Biochemist: The target is a mycobacterial PknH-like extracellular domain-containing protein: MGPVESQPLGGDVQPPHCTGAWGPGYRATYDGTGFTGMAIGVLAQGQAHRIAQSVLAFPDPAAAQRIYDKLIGDWNACQNTHAVFSFQGASTEIDIKTPRPIGDINTLMLVPTTSPVPGQQCERGMALRGNVIVDVRVCSPTVGSAGYSITRAIADKVR

The starting design is an 86-residue minibinder: DDDDDVEFTVAVVFVRNGRLVLIVLTLFRDGRFALFEAGPVELFPPEIMAQLRRLKRLARRGVRNRREFRRAARRFARDAERYARR

Folding the sequences together gives this model.
Amino acid sequence: MGPVESQPLGGDVQPPHCTGAWGPGYRATYDGTGFTGMAIGVLAQGQAHRIAQSVLAFPDPAAAQRIYDKLIGDWNACQNTHAVFSFQGASTEIDIKTPRPIGDINTLMLVPTTSPVPGQQCERGMALRGNVIVDVRVCSPTVGSAGYSITRAIADKVR
Amino acid sequence: DDDDDVEFTVAVVFVRNGRLVLIVLTLFRDGRFALFEAGPVELFPPEIMAQLRRLKRLARRGVRNRREFRRAARRFARDAERYARR
């Protein structure tokens, strides 16, 4: 079954303004922003390969732009810091690296330092298209630019 | 410099009856296939859903012919997008 996610994901990041840097679709990031629709899905293939993919729609492009700019600002404010994600009694520690734009796609590498998977890395991708934000995280020991690639593929279809 | 674990990704994104539909198919370089479906995907005609089922079958045993798989995935995305714009 392919679950339809119509609600933001739970969990907290410390510091709180870094929640958007850790992952797409979190409640702390998107609650109160005025999005009018969302689709969020998470996939796991074993312990090492994890994908979170989302699109969020806003009432108009100006609303989406304001939220997008805030999120990228949060990425920049959180670069080169250590953060802790907590959910239901479990936690993950994360090193947030330096944001890197590639064309009109913003990327960010994360290292989940408490992961049991050797060499685990995550790549975030985020893009803005009209009134839609595309927000992605791909985690794998061989992630490369998978976050960028998936973000671009989704964003190219929003036009 | 463009080292990543993605061979290709194909996506369909559109609004139908006020709901977002998102379908993403990713083939990774190690042969893994990931499919994500969100929204009312069952609204597509049987012909388009048959294309998706064929892609799932081609990937079930591991993708053996990457060019054929990519071509089929791109055809599915084009047909789904054209239908969605109707």

Where do they meet?

Structural biologist: The binder's three strands face target strands carrying M38, I51, Q53 and V55, and a helix carrying I150, I154 and K157. Its acidic N-terminal loop lies by the target's T142–S145 loop. All structures and shifts in binding here come from computation, not measurement.

Biochemist: What do A11E, L22I, T26Y and A38W do together, across the binder's strands?

Structural biologist: Predicted affinity falls sharply, and the binder cannot be placed reliably. Originally, A11 and L22 meet the target's I154, T26 meets I150, and A38 meets A39. Charge or bulk may suit these nonpolar contacts poorly, but no single change can be blamed.

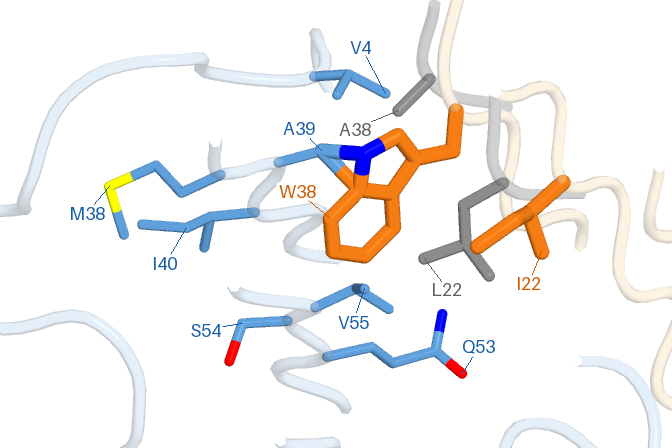
A38W and L22I near target A39, I40 and V55, with old side chains gray, new ones orange and target residues blue. In every panel, a dashed line is a polar contact in that particular model; the text goes by what most predictions agree on, which may be fewer bonds.

Biochemist: And D5L, in the N-terminal loop?

Structural biologist: It is predicted to impair binding. D5 hydrogen-bonds to the target's S140 and T142, which a leucine side chain cannot do. That probably matters, though the new placement is uncertain.

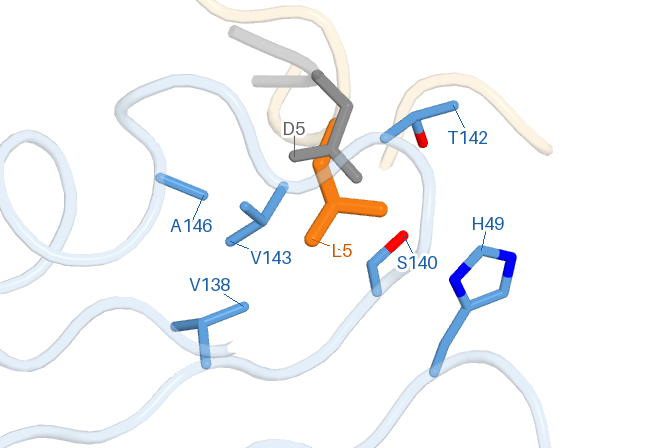
D5L beside target S140, T142 and V143.

Biochemist: What about L20K, on the second strand?

Structural biologist: It is predicted to destabilize the complex severely. L20 rests against the target's M38 and V55. No trustworthy arrangement emerges with lysine, perhaps because burying a charge there is costly.

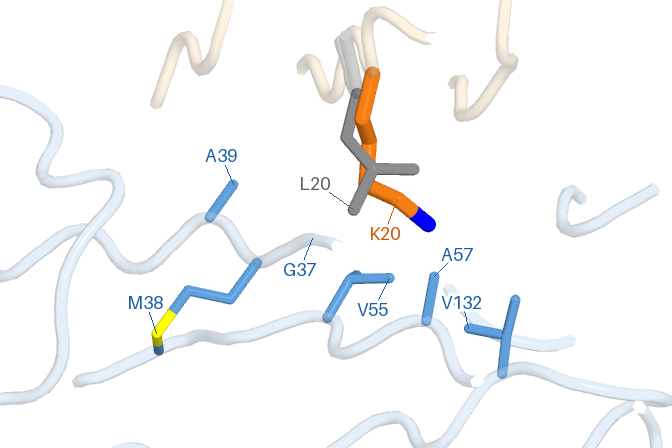
L20K near target M38 and V55.

Biochemist: How does V24L fare, further along that strand?

Structural biologist: This design is expected to be a much weaker binder. V24 sits against the target's Q53 and I154. Leucine's geometry is unresolved, but it may be too long, and it lacks the branching at the beta carbon that favors strands.

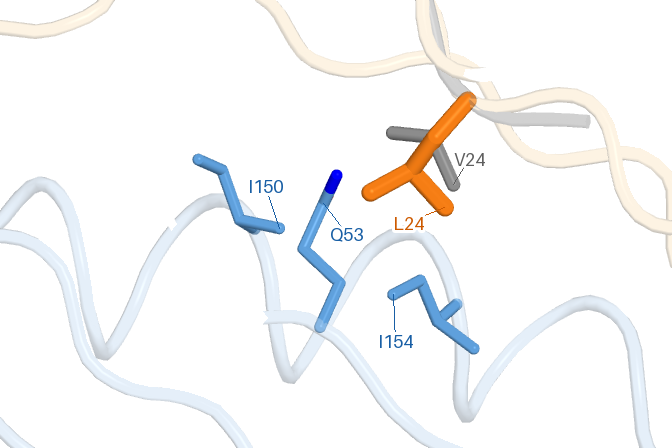
V24L, laid onto the earlier design's pose, with target Q53, I150 and I154.

Biochemist: Back in the loop, what does D4E do?

Structural biologist: Predicted affinity is essentially unchanged. D4 hydrogen-bonds to the target's S145, while the longer glutamate reaches S149 instead, apparently an even trade. The starting design remains the current lead.

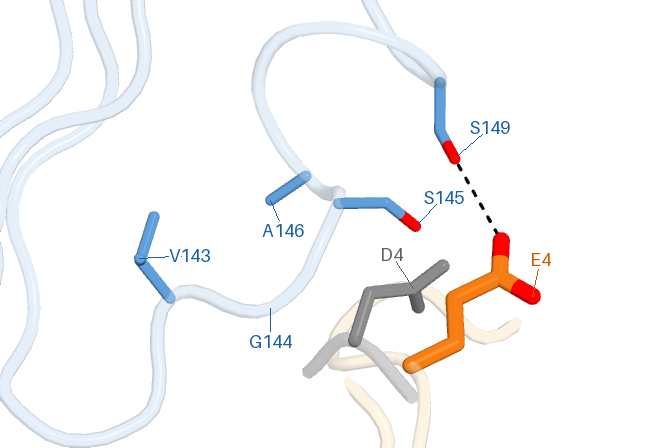
D4E near target S145 and S149.

Biochemist: And V24G?

Structural biologist: It is far inferior by the score, with no dependable binding geometry. Glycine removes the side chain that meets the target's Q53 and I154, and may loosen the strand. Together with leucine, this suggests a narrow size preference.

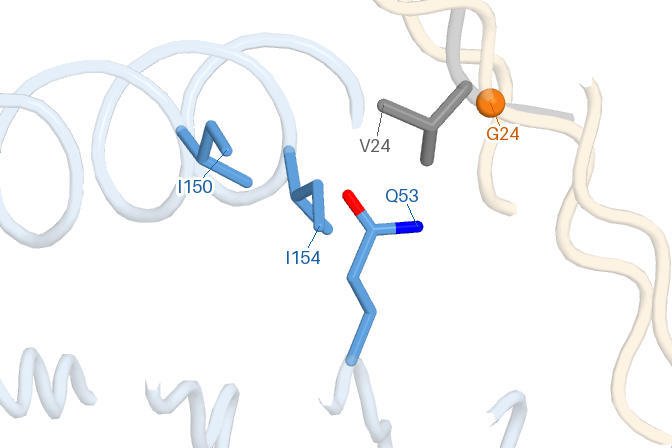
V24G opposite target Q53, I150 and I154.

Biochemist: What happens with L20Y plus the loop changes D2S and D30S?

Structural biologist: Predicted affinity falls. Y20 keeps the target's V55 and reaches G37 and A57, but leaves M38. Neither serine holds a lasting contact. Binder D4 gains a hydrogen bond to S140, while V13 loses K157, L22 loses V55, and R32 loses its hydrogen bond to Q45. The ring may shift the sheet, though it is not tested alone.

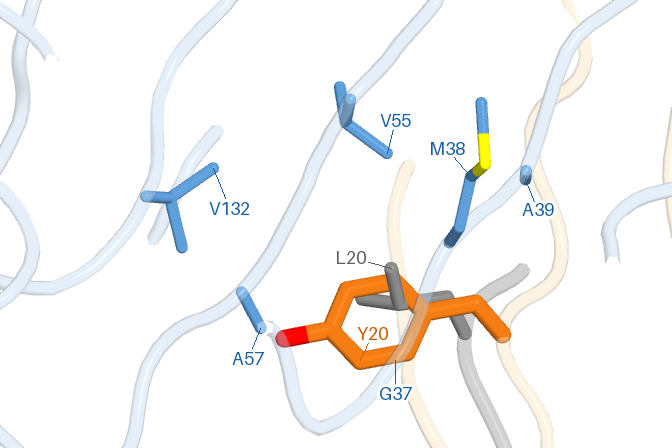
L20Y among target G37, M38, V55 and A57.

Biochemist: How about T9L, on the first strand?

Structural biologist: It is predicted to impair binding greatly. T9 lies against I150 and A153 of the target helix. Leucine could crowd that surface, but the modelled complex is too uncertain to show it.

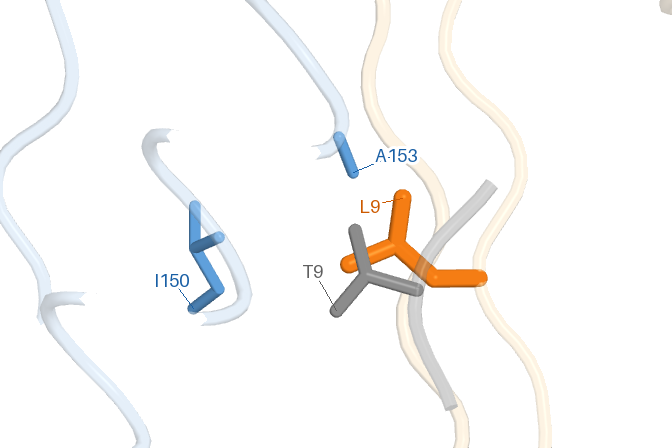
T9L beside target I150 and A153.

Biochemist: Take F28A and F33I in the sheet, with E81D in the binder's second helix.

Structural biologist: A much weaker binder is expected, and its position is unclear. In the current lead, F28 contacts the target's I51, F33's backbone hydrogen-bonds to Q45, and E81 forms a salt bridge with K157. Losing the ring at 28 or shortening the acid could each hurt.

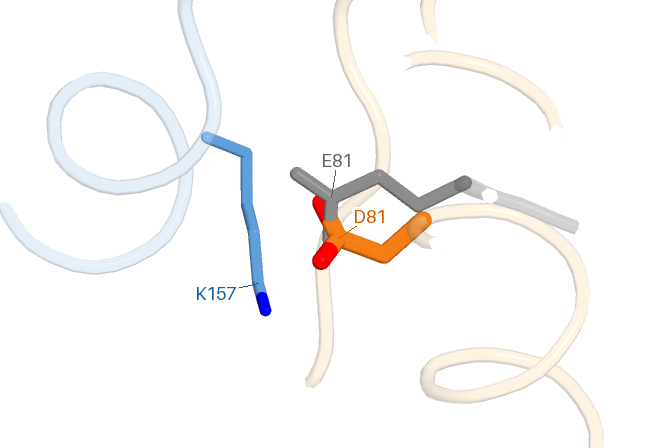
E81D near target K157.

Biochemist: And D2E and E81R, with A34V and F36I on the third strand?

Structural biologist: The combination is predicted to destabilize the complex greatly, leaving no credible placement. D2 and A34 originally only graze the target, while F36 covers its I40 and G41. Arginine at 81 would replace attraction to K157 with repulsion, a plausible but unisolated cause.

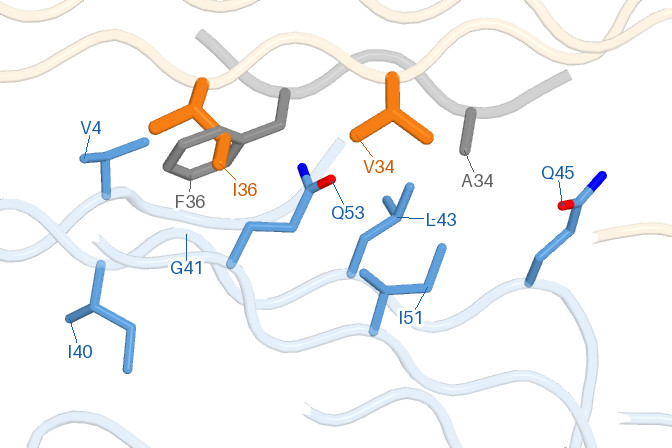
F36I and A34V near target I40, G41, L43 and I51.

Biochemist: What comes of F28Y, L35R and E37L, all in the sheet?

Structural biologist: That design is inferior by the score. F28's contact with the target's I51 may accommodate a hydroxyl poorly, whereas L35 and E37 merely brush L43 and P3. Without a reliable new structure, the contacts cannot settle the cause.

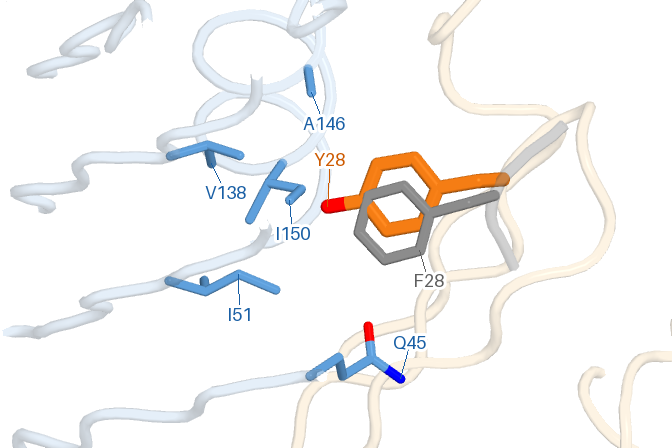
F28Y near target I51 and V138.

Biochemist: What does L20I do?

Structural biologist: Predicted affinity rises, making this the current lead. I20 retains the target's M38 and V55 and adds G37 and A39. Uncharged, unlike lysine, and more compact than tyrosine, isoleucine seems to match this patch more closely than leucine does.

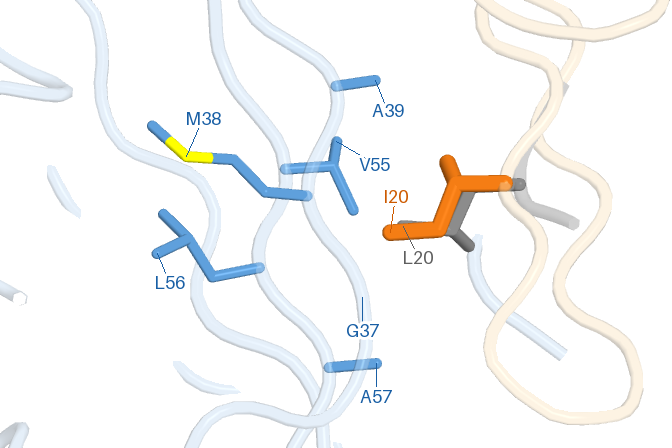
L20I with target G37, M38, A39 and V55.

Biochemist: Keeping I20, what about F36V?

Structural biologist: It is predicted to stabilize the complex, and is carried forward. V36 gives up the target's I40, keeps G41, and adds L43, I51 and Q53. Binder A11 also picks up A153, and L22 contacts Q53 and I154. Removing the ring may let the sheet settle closer. The similar isoleucine appeared only among other changes, so it says little about this position.

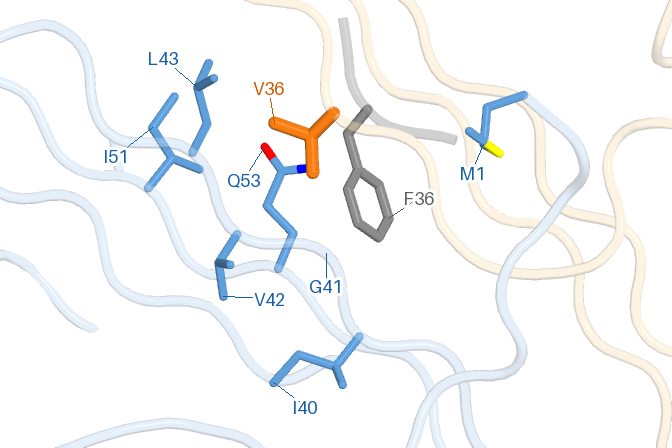
F36V among target I40, G41, L43, I51 and Q53.

Biochemist: On that background, take D3N in the loop, V15I on the first strand, and R32T and A34M on the third.

Structural biologist: This is expected to be a stronger binder, and becomes the current lead. Where alanine hardly reached, M34 spreads over the target's L43, A44, Q45, H49, R50 and I51. T32 still touches Q45 and H49, without arginine's hydrogen bonds, while N3 and I15 remain peripheral.

Elsewhere, binder D5 bonds to S140, T26 meets I150 and F28 meets H49, but T9 loses A153 and F33 loses its backbone bond to Q45. Methionine's reach is an attractive explanation, though the credit belongs to the set.

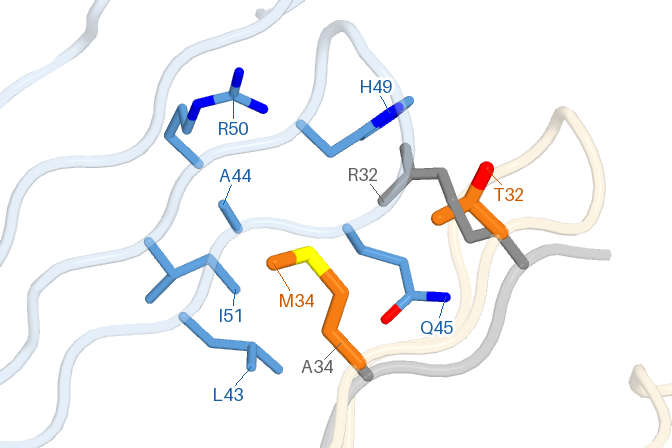
A34M and R32T near target L43, Q45, H49 and I51.

Biochemist: What if V24T, F33L and L35V are added in the sheet?

Structural biologist: They are predicted to improve binding, and all are kept. T24 preserves contact with the target's Q53 and I154 and adds a hydrogen bond to Q53. Unlike leucine or glycine, threonine retains valine's shape, which may be why it fits. L33 and V35 only skim Q45 and L43, like their predecessors, while T26 loses I150 and M34 loses A44 and R50. The new bond may help, but its effect is not isolated.

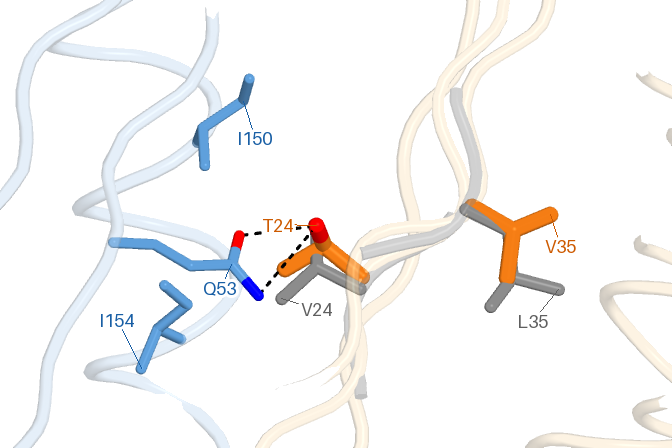
V24T beside target Q53, I150 and I154.

Biochemist: Which design is best overall?

Structural biologist: That last one, with a confidently modelled interface and predicted binding far stronger than the start. It carries D3N, V15I, L20I, V24T, R32T, F33L, A34M, L35V and F36V: DDNDDVEFTVAVVFIRNGRIVLITLTLFRDGTLMVVEAGPVELFPPEIMAQLRRLKRLARRGVRNRREFRRAARRFARDAERYARR

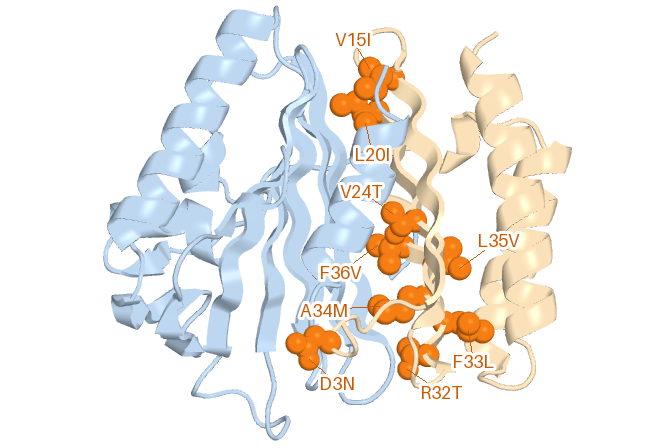
The final complex, with the target pale blue, the binder pale orange, and side chains that differ from the start as orange spheres.

Biochemist: So what does this target want from a binder?

Structural biologist: The predictions favor a closely fitting, mostly nonpolar sheet. Single changes support isoleucine at binder position 20, over the target's G37–A39 and V55, and valine at 36, by L43, I51 and Q53. Combined changes suggest threonine at 24 for Q53 and methionine at 34 for L43, Q45, H49 and I51. Binder V6, A11, V13 and L22 supply nonpolar contact with the target helix, and F28 covers H49, I51 and V138.

Around that core, the models favor polar anchors: D5 bonding to the target's H49, S140 and T142, N3's backbone pairing with G144 and S145, and E81 bridging to K157. They disfavor lysine at 20, leucine at 5, 9 or 24, and glycine at 24. Less certainly, they argue against a ring at 20 or a positive charge at 81.